Q: The target is chorismate mutase, with this sequence: MPVRGIRGATTVACDQQQDVLASTSELLEQMQRVNSFALPEIAAVLFTATSDIHSVFPARAARNMGWGQVPLLCFQEVETEGALPLCIRILILWNTDLNQDQIKHVYLHGAEILRPDLISE

The starting design is an 89-residue minibinder: DRYLTEEEKSIIRKMLRVVRRLAEDDPELVELIEEAFRIAEEAGLDEIIEEFERIAEKIKGSGNRMVYHIFLQVIKYLKRIRAEWLRSR

Structure prediction before any mutation:
């Protein structure tokens, strides 16, 4: 059974614990819903946050959702000129027989700009 | 000047809708973004880029960092279209 990557990204309104947790939870829920994965199938969830987010670890949202048995790790996003502010990115490593082109990636709020080809009419 | 295709215009409209939604609580920013919509429908690519850079400076002056950085992504996309067109000549 191969490992496939699910990419997700979102932006938060401001760096407050409630906003970070709510936006991260929303992103995780959407990633699960569109791919229909079960938690035992997940090898790990990796989070990045831009350096302007420091109120809480985004991974706390996953624990609050009952993902406590999934390996979780948070990183600071690489700082680059012109990068999105207040941005959370998630990589889910999923054990699945699906091909990588069947994986559905999720871009929400300000992060929708990263995949304009996926924005709905 | 090179004009945008309908497909390119559709993508630009989608990107500007993201910007407008992020700016919805600030009427002055909304007006700047409505100006950007109008320019993208009418002008050639070089003119669109020039006018969007002018609008970006006004957005920067407003202090809304999120709207500013997201609007810069629209300009980046337009510049990529121009670069691809120039290389295909």
């Amino acid at each position: 059974m191969p490992v496939r990557g699910i990419r997700g990204a979102t932006t938060v309104a401001c760096d407050q614990q409630q906003d970070v947790l709510a936006s991260t939870s929303e992103l995780l829920e959407q990633m699960q819903r569109v791919n229909s994965f079960a938690l035992p199938e997940i090898a790990a969830v990796l989070f990045t946050a831009t350096s302007d987010i420091h109120s809480v670890f985004p991974a706390r949202a996953a624990r609050n959702m009952g993902w406590g048995q999934v390996p979780l790790l948070c990183f600071q996003e690489v700082e680059t000129e012109g990068a999105l502010p207040l941005c959370i990115r998630i990589l889910i490593l999923w054990n699945t027989d699906l091909n990588q082109d069947q994986i559905k990636h999720v871009y929400l709020h300000g992060a929708e700009i990263l995949r304009p080809d996926l924005i709905s009419e | 000047d090179r004009y945008l295709t309908e497909e390119e215009k559709s993508i630009i409209r989608k990107m500007l809708r993201v910007v407008r939604r992020l700016a919805e609580d600030d009427p002055e920013l909304v007006e700047l973004i409505e100006e950007a919509f109008r320019i993208a429908e009418e002008a050639g690519l070089d003119e669109i880029i020039e006018e969007f850079e002018r609008i970006a400076e006004k957005i920067k002056g407003s202090g809304n960092r999120m709207v500013y950085h997201i609007f810069l992504q629209v300009i980046k996309y337009l510049k990529r279209i121009r670069a691809e067109w120039l290389r295909s000549r």

Where do they meet?

A: Binder helices 1 and 4 lie against the target's helical stretch from Gly110 to Pro116, its loops at Gly82 to Leu86 and Ile119 to Glu121, and nearby Thr11 and Asp52. All structures and binding outcomes here are computer predictions, with none measured.

Q: What happens with Val18Arg and Gln73Leu in the binder?

A: Val18 rests against target Glu112, while Gln73 hydrogen-bonds to the backbone of Gly82 and touches Leu84 and Ile113. The design is a far poorer predicted binder, with no reliable placement on the target. Arginine may be too long for position 18, but either replacement could be responsible.

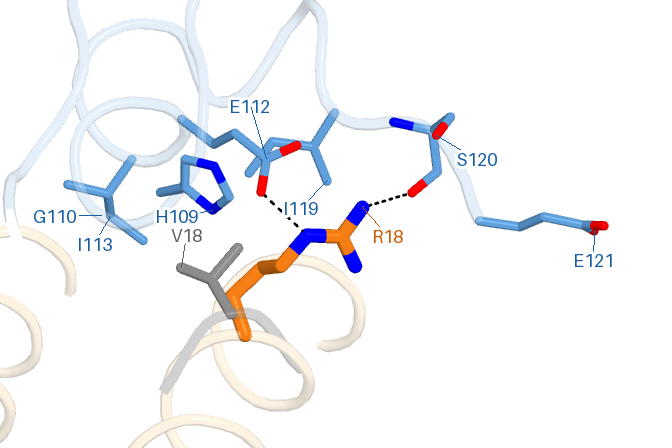
Val18Arg near target Glu112, Ile113 and Ile119, with the old side chain gray, the new one orange and target residues blue. The close-ups each come from a single predicted structure, whose polar contacts are dashed; a bond that most other predictions lack is treated as absent in the text.

Q: And Leu78Ala?

A: Leu78, on helix 4, has no lasting contact with the target. By the model, the design is about as likely to bind as before. Alanine also stays clear of the interface, and the starting design remains the template, the best so far on which replacements are made.

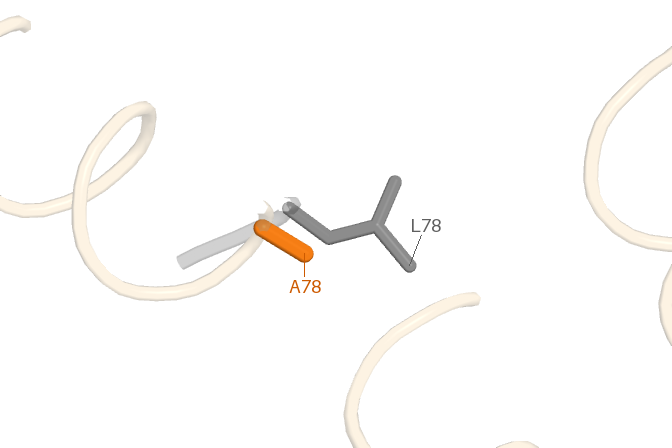
Leu78Ala, with no target residue close enough to draw.

Q: What about Phe37Arg with Gln73Tyr?

A: Phe37, on helix 2, is off the interface, and Gln73 meets target Gly82, Leu84 and Ile113. This is a far better predicted binder and becomes the template. Tyr73 gives up the hydrogen bond but covers Leu84, Ile113 and now Leu114, a hydrophobic patch that plausibly suits an aromatic ring. Arg37 makes no steady contact, though its share cannot be separated. Elsewhere, binder Arg17 gains a hydrogen bond to the Ser120 backbone and His69 reaches Gly82, while Ser10 leaves Glu121 and Ile70 leaves Leu84.

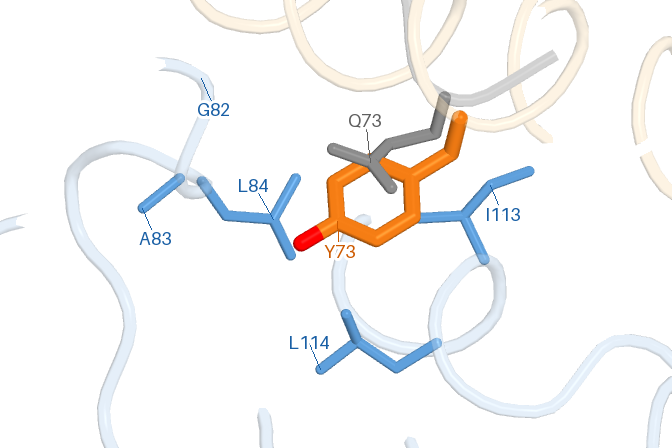
Gln73Tyr beside target Gly82, Leu84, Ile113 and Leu114.

Q: How does Val18Ser fare?

A: In the template, Val18 nestles against target Glu112 and Ile119. The design is less likely to bind, by the model. Serine hydrogen-bonds to Glu112 but loses Ile119, suggesting that a polar bond does not repay the lost nonpolar fit.

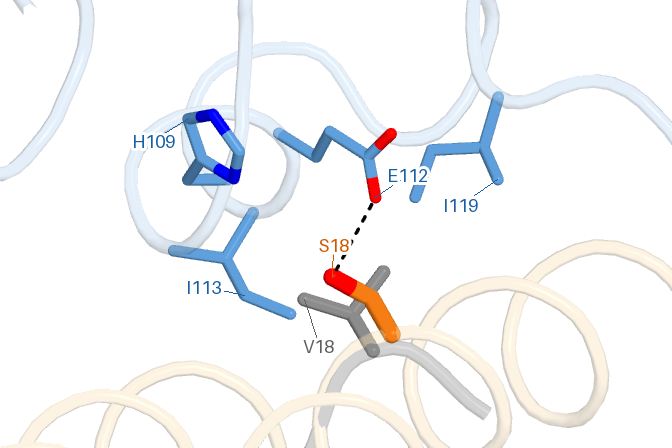
Val18Ser with target Glu112, Ile113 and Ile119.

Q: What do Arg21Met and Arg65Gln do together?

A: Binder Arg21 forms a salt bridge with target Glu112; Arg65 forms one with Asp52 and leans on Pro85. The result is a poorer predicted binder. Met21 lies against His109 instead, Gln65 holds no steady contact, and Val18 slips off Ile119. Losing both charge pairs is the likely cost, in unknown proportions.

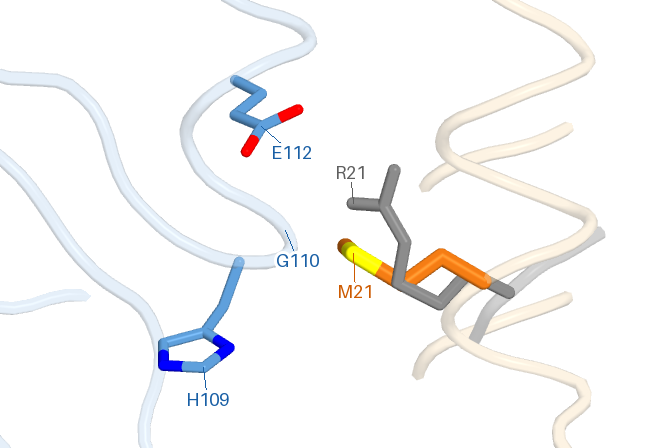
Arg21Met near target His109, Gly110 and Glu112.

Q: What of Val18Leu with Met66Phe?

A: Val18 touches target Glu112 and Ile119, and Met66, on helix 4, lies across Thr11 and Pro85. By the model, this design is far less likely to bind, and no convincing complex emerges. Both replacements stay hydrophobic but add bulk, so crowding at either position is possible.

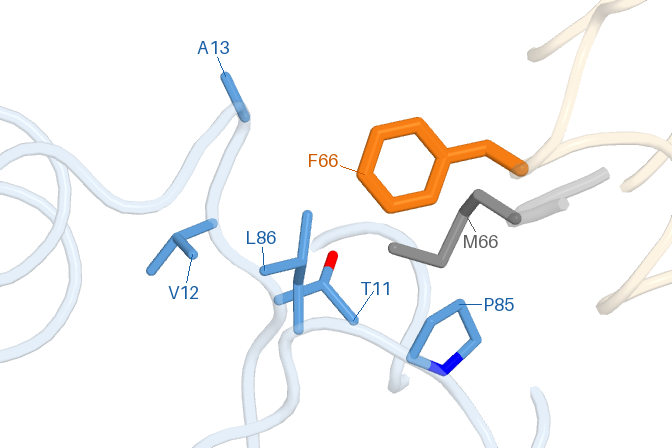
Met66Phe beside target Thr11, Val12, Pro85 and Leu86.

Q: And Arg17Leu with Arg21Lys?

A: Arg17 hydrogen-bonds to the target's Ser120 backbone, and Arg21 pairs with Glu112. They give a poorer predicted binder. Lys21 keeps the salt bridge, but Leu17, whose side chain cannot donate a hydrogen bond, only grazes Ser120 and Glu121. Binder Lys14 also loses its salt bridge to Glu121, although Ser10 regains a hydrogen bond there. A looser hold on this loop may explain it, without clearing lysine of blame.

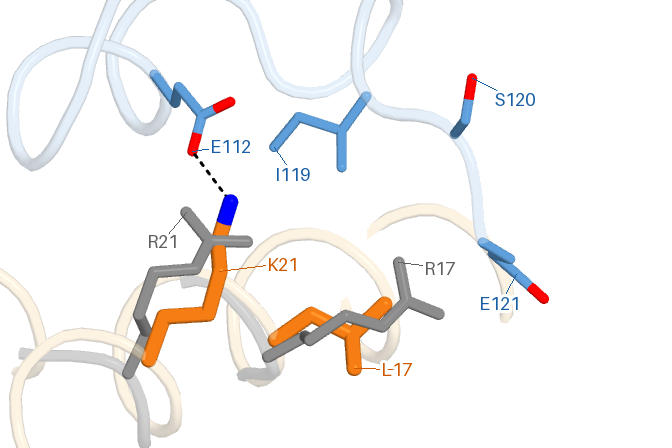
Arg17Leu and Arg21Lys with target Glu112, Ser120 and Glu121.

Q: What follows from Ile11Ser and Arg21His?

A: Binder Ile11 sits on target Pro116, and Arg21 reaches Glu112. The design is much less likely to bind, by the model. Neither new residue keeps a steady contact. Serine is probably too small to cover the proline, and histidine, shorter than arginine and mostly uncharged, is an unlikely partner for the glutamate.

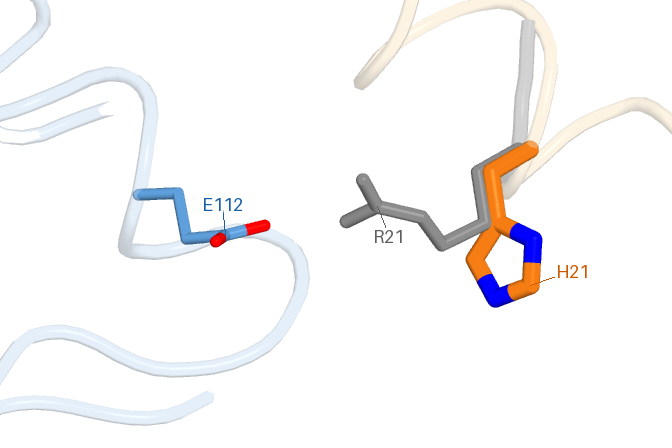
Arg21His with target Glu112.

Q: How about Lys14Arg and His69Met?

A: Lys14 runs along target Ile119 and makes a salt bridge with Glu121, while His69 rests on Gly82 and Pro85. This is a much poorer predicted binder. Arg14 turns toward Asp117 and Leu118, forming a new salt bridge but approaching the positive Arg115. Met69 keeps histidine's neighbours. Repulsion and the lost hold on Ile119 could explain the result, though methionine may contribute.

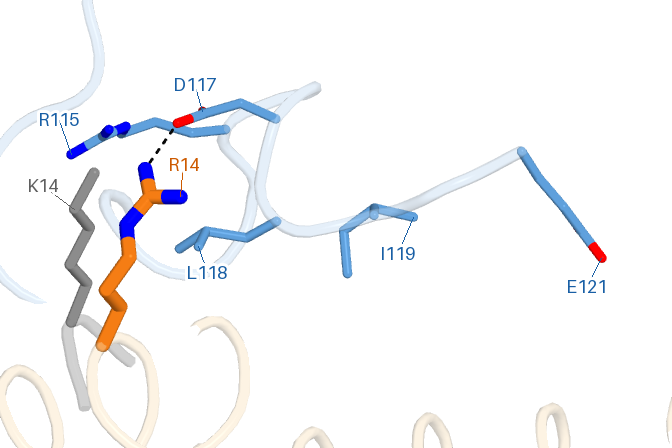
Lys14Arg among target Arg115, Asp117, Leu118, Ile119 and Glu121.

Q: What happens with His69Ser and Val74His?

A: His69 spans target Gly82 and Pro85, whereas Val74 just brushes Ile113. The model makes this design far less likely to bind. Ser69 keeps Pro85 but loses Gly82, and His74 still hardly meets Ile113. The loop may favor the shape of the original ring, or a bulky polar residue at 74 may disturb the binder's own packing.

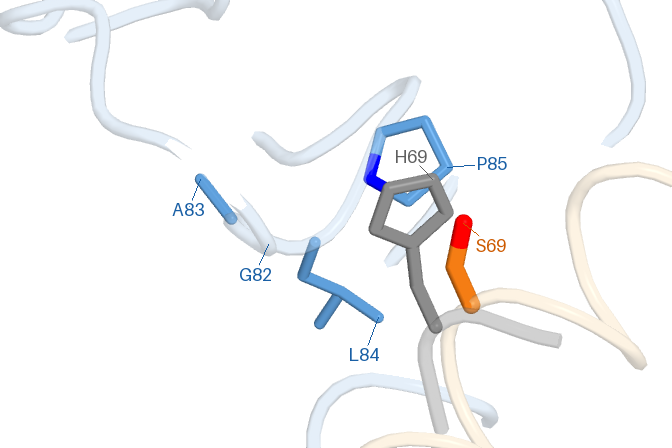
His69Ser against the target loop from Gly82 to Pro85.

Q: And Arg17Pro with Met66Ile?

A: Arg17 bonds to the target's Ser120 backbone, and Met66 covers Thr11 and Pro85. A far poorer predicted binder results, with no dependable pose. Proline removes the hydrogen-bonding side chain and tends to kink helices, while branched isoleucine lacks methionine's flexible reach. Either could upset the fit.

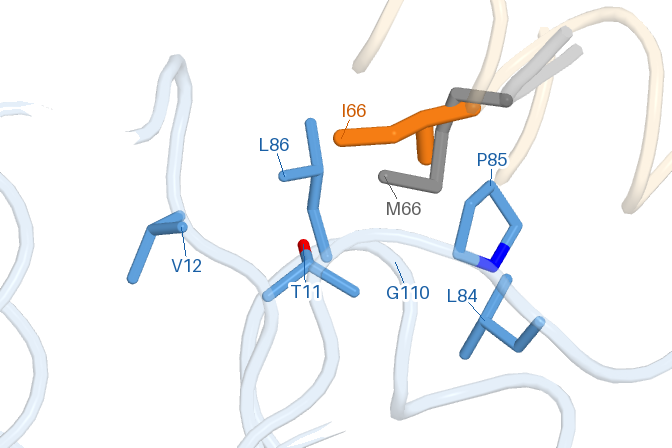
Met66Ile near target Thr11, Leu84, Pro85 and Leu86.

Q: What about Met15Gln and Val74Leu?

A: Met15 lies on target Ile113 and Pro116, and Val74 is at the fringe of Ile113. The design is far less likely to bind, by the model, which cannot place it with confidence. A polar amide plausibly suits that nonpolar surface badly, although the larger leucine might also interfere.

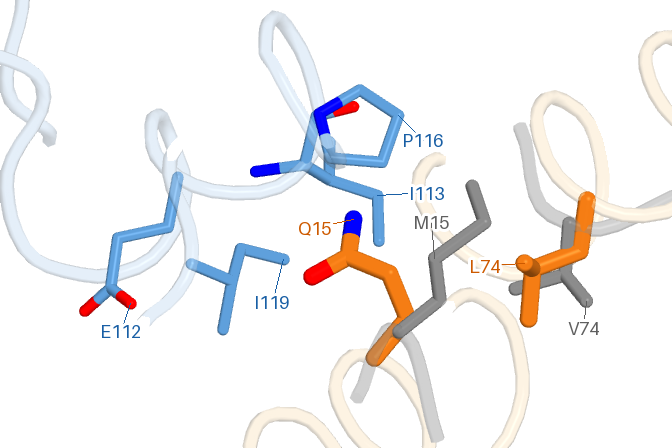
Met15Gln and Val74Leu, laid onto the template's pose, near target Ile113 and Pro116.

Q: What does Arg21Tyr do alone?

A: It replaces the binder's salt-bridge partner for target Glu112. The design is a far poorer predicted binder. Tyrosine only skims His109, and a new hydrogen bond from binder His69 to the Ala83 backbone does not compensate. This supports a need for a long, positive side chain at 21.

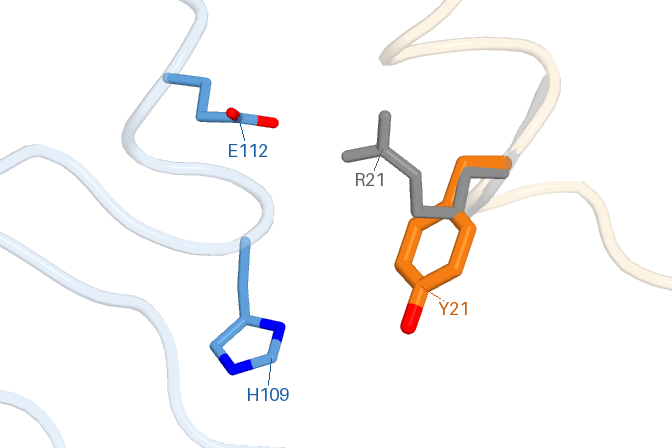
Arg21Tyr with target His109 and Glu112.

Q: And Met15Glu with His69Phe?

A: Met15 covers target Ile113 and Pro116; His69 meets Gly82 and Pro85. By the model, the pair leaves the design much less likely to bind, without a trustworthy pose. Glutamate would put a charge against nonpolar residues, close to the negative Glu112. Phenylalanine keeps a ring but loses its polar nitrogens, and its own effect is unresolved.

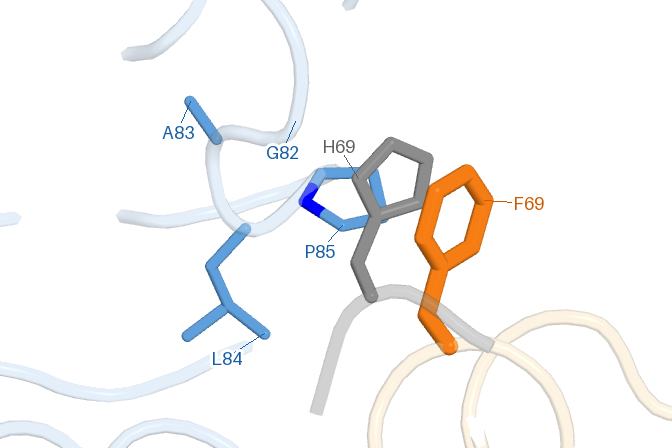
His69Phe beside target Gly82, Ala83, Leu84 and Pro85.

Q: How do Met66Gln and Ile70Met fare?

A: Met66 touches target Thr11 and Pro85, and Ile70 presses against Gly110 and Ile113. They yield a much poorer predicted binder. Gln66 trades its packing for a hydrogen bond to the Val12 backbone, and Met70 adds Leu84. Binder Val18 shifts from Ile119 to Gly110, and His69 leaves Gly82. Lost nonpolar cover at 66, or a long side chain at 70, may unsettle both helices.

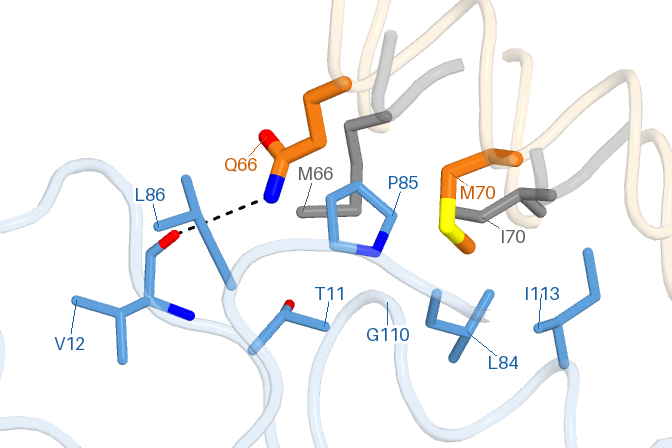
Met66Gln and Ile70Met near target Thr11, Val12, Leu84, Pro85, Gly110 and Ile113.

Q: What about Ile11Thr with Leu78Ala?

A: Binder Ile11 contacts target Pro116, and Leu78 is away from the interface. This design is more likely to bind, by the model, and becomes the template. Thr11 still rests on Pro116, Ala78 stays out of contact, and His69 gains a hydrogen bond to the Ala83 backbone. Leu78Ala made little difference on the starting design, which hints that the smaller, still branched threonine helps, but the template has changed since then.

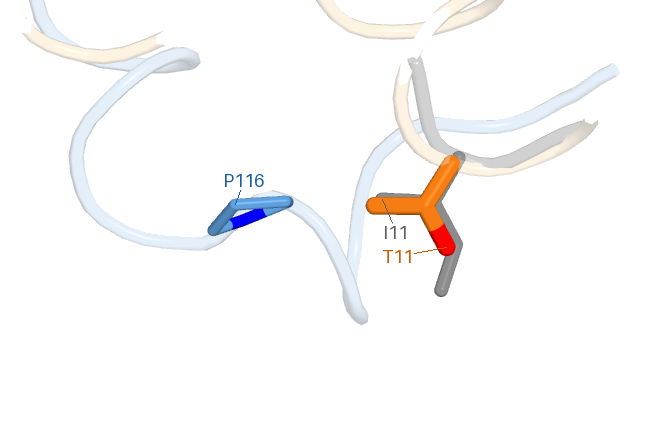
Ile11Thr with target Pro116.

Q: And Val18Ile?

A: Val18 sits between target Glu112 and Ile119. With one extra carbon, the design is a far poorer predicted binder. Ile18 keeps both neighbours and adds Ile113, while binder Arg17 stops resting on Glu121. The contacts alone do not explain so large a drop; the space may be too tight for more than valine.

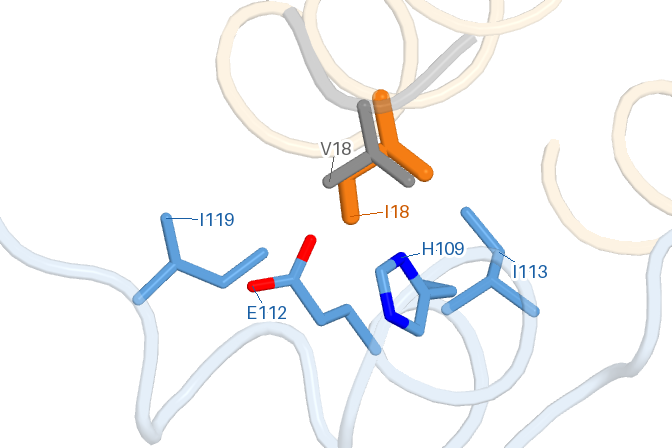
Val18Ile among target Glu112, Ile113 and Ile119.

Q: What happens with Ile70Ala?

A: Ile70 lies against target Gly110 and Ile113. The design is a better predicted binder and is the new template. Alanine itself scarcely reaches Leu84 and Ile113, but its binder neighbours gain contacts: Val18 with Ile113, Met66 with Leu84, and His69 with Ala83. Removing bulk probably lets the helices settle closer.

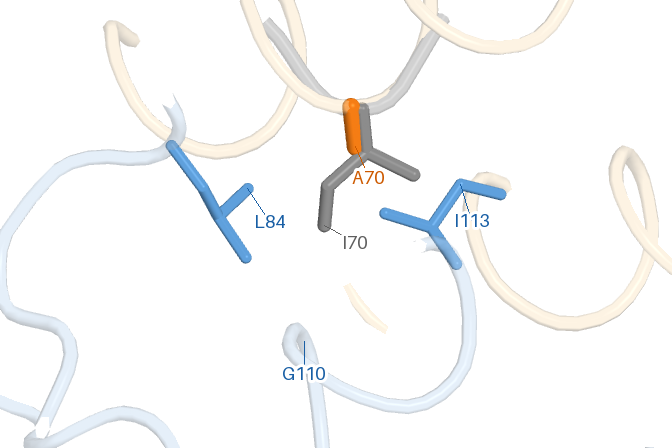
Ile70Ala near target Leu84, Gly110 and Ile113.

Q: And Thr11Ser in the binder?

A: In this template, Thr11 only lightly touches target Pro116. The design is less likely to bind, by the model, so threonine stays. Serine has no steady contact, suggesting that even the slight cover from threonine's methyl group is useful.

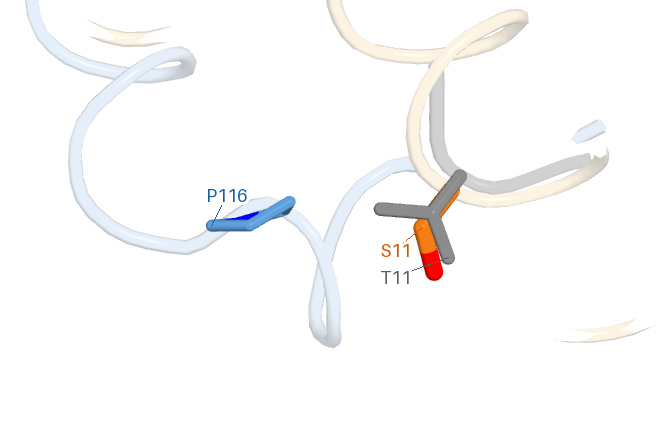
Thr11Ser with target Pro116.

Q: Which design is best overall?

A: The one carrying Ile11Thr, Phe37Arg, Ile70Ala, Gln73Tyr and Leu78Ala. It is a far better predicted binder than the start, with a confidently modelled interface. Its sequence is: DRYLTEEEKSTIRKMLRVVRRLAEDDPELVELIEEARRIAEEAGLDEIIEEFERIAEKIKGSGNRMVYHAFLYVIKYAKRIRAEWLRSR

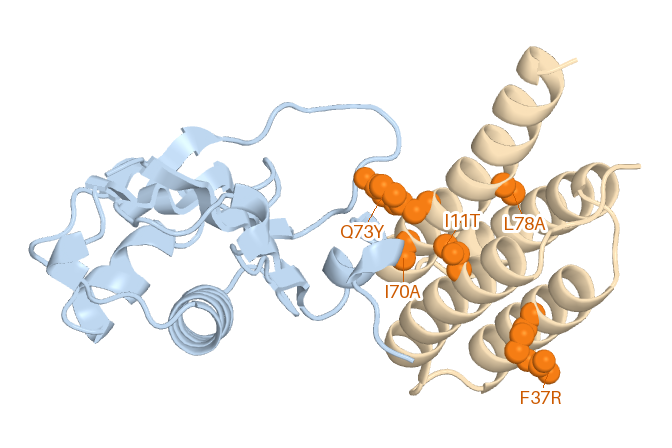
The final complex, with the target pale blue, the binder pale orange and side chains that differ from the start as orange spheres.

Q: What does this target want from a binder?

A: The predictions favor a close-fitting hydrophobic center. Binder Met15 covers target Ile113 and Pro116, Val18 fits against Glu112, Ile113 and Ile119, and Leu22 meets Gly110. On helix 4, Met66 lies over Thr11, Leu84 and Pro85, His69 follows the loop from Gly82 to Pro85, and Tyr73 spreads over Leu84, Ile113 and Leu114. A small residue at 70 appears to make room for this packing, and threonine suits binder position 11.

Around that center, they favor long, positive side chains: Arg21 and Arg65 for salt bridges to target Glu112 and Asp52, Lys14 for a hydrogen bond to the Ile119 backbone, and Arg17 for bonds to the backbone of Ser120 and Glu121.

They argue against going larger or more polar than valine at 18, removing the charge at 21, and shrinking 11 to serine. Less certainly, since these replacements came in pairs, they disfavor polar residues at 15 and 66, arginine at 14, proline at 17 and exchanging His69. An added contact is no guarantee of better predicted binding here, where the fit of the neighbouring residues seems to matter as much.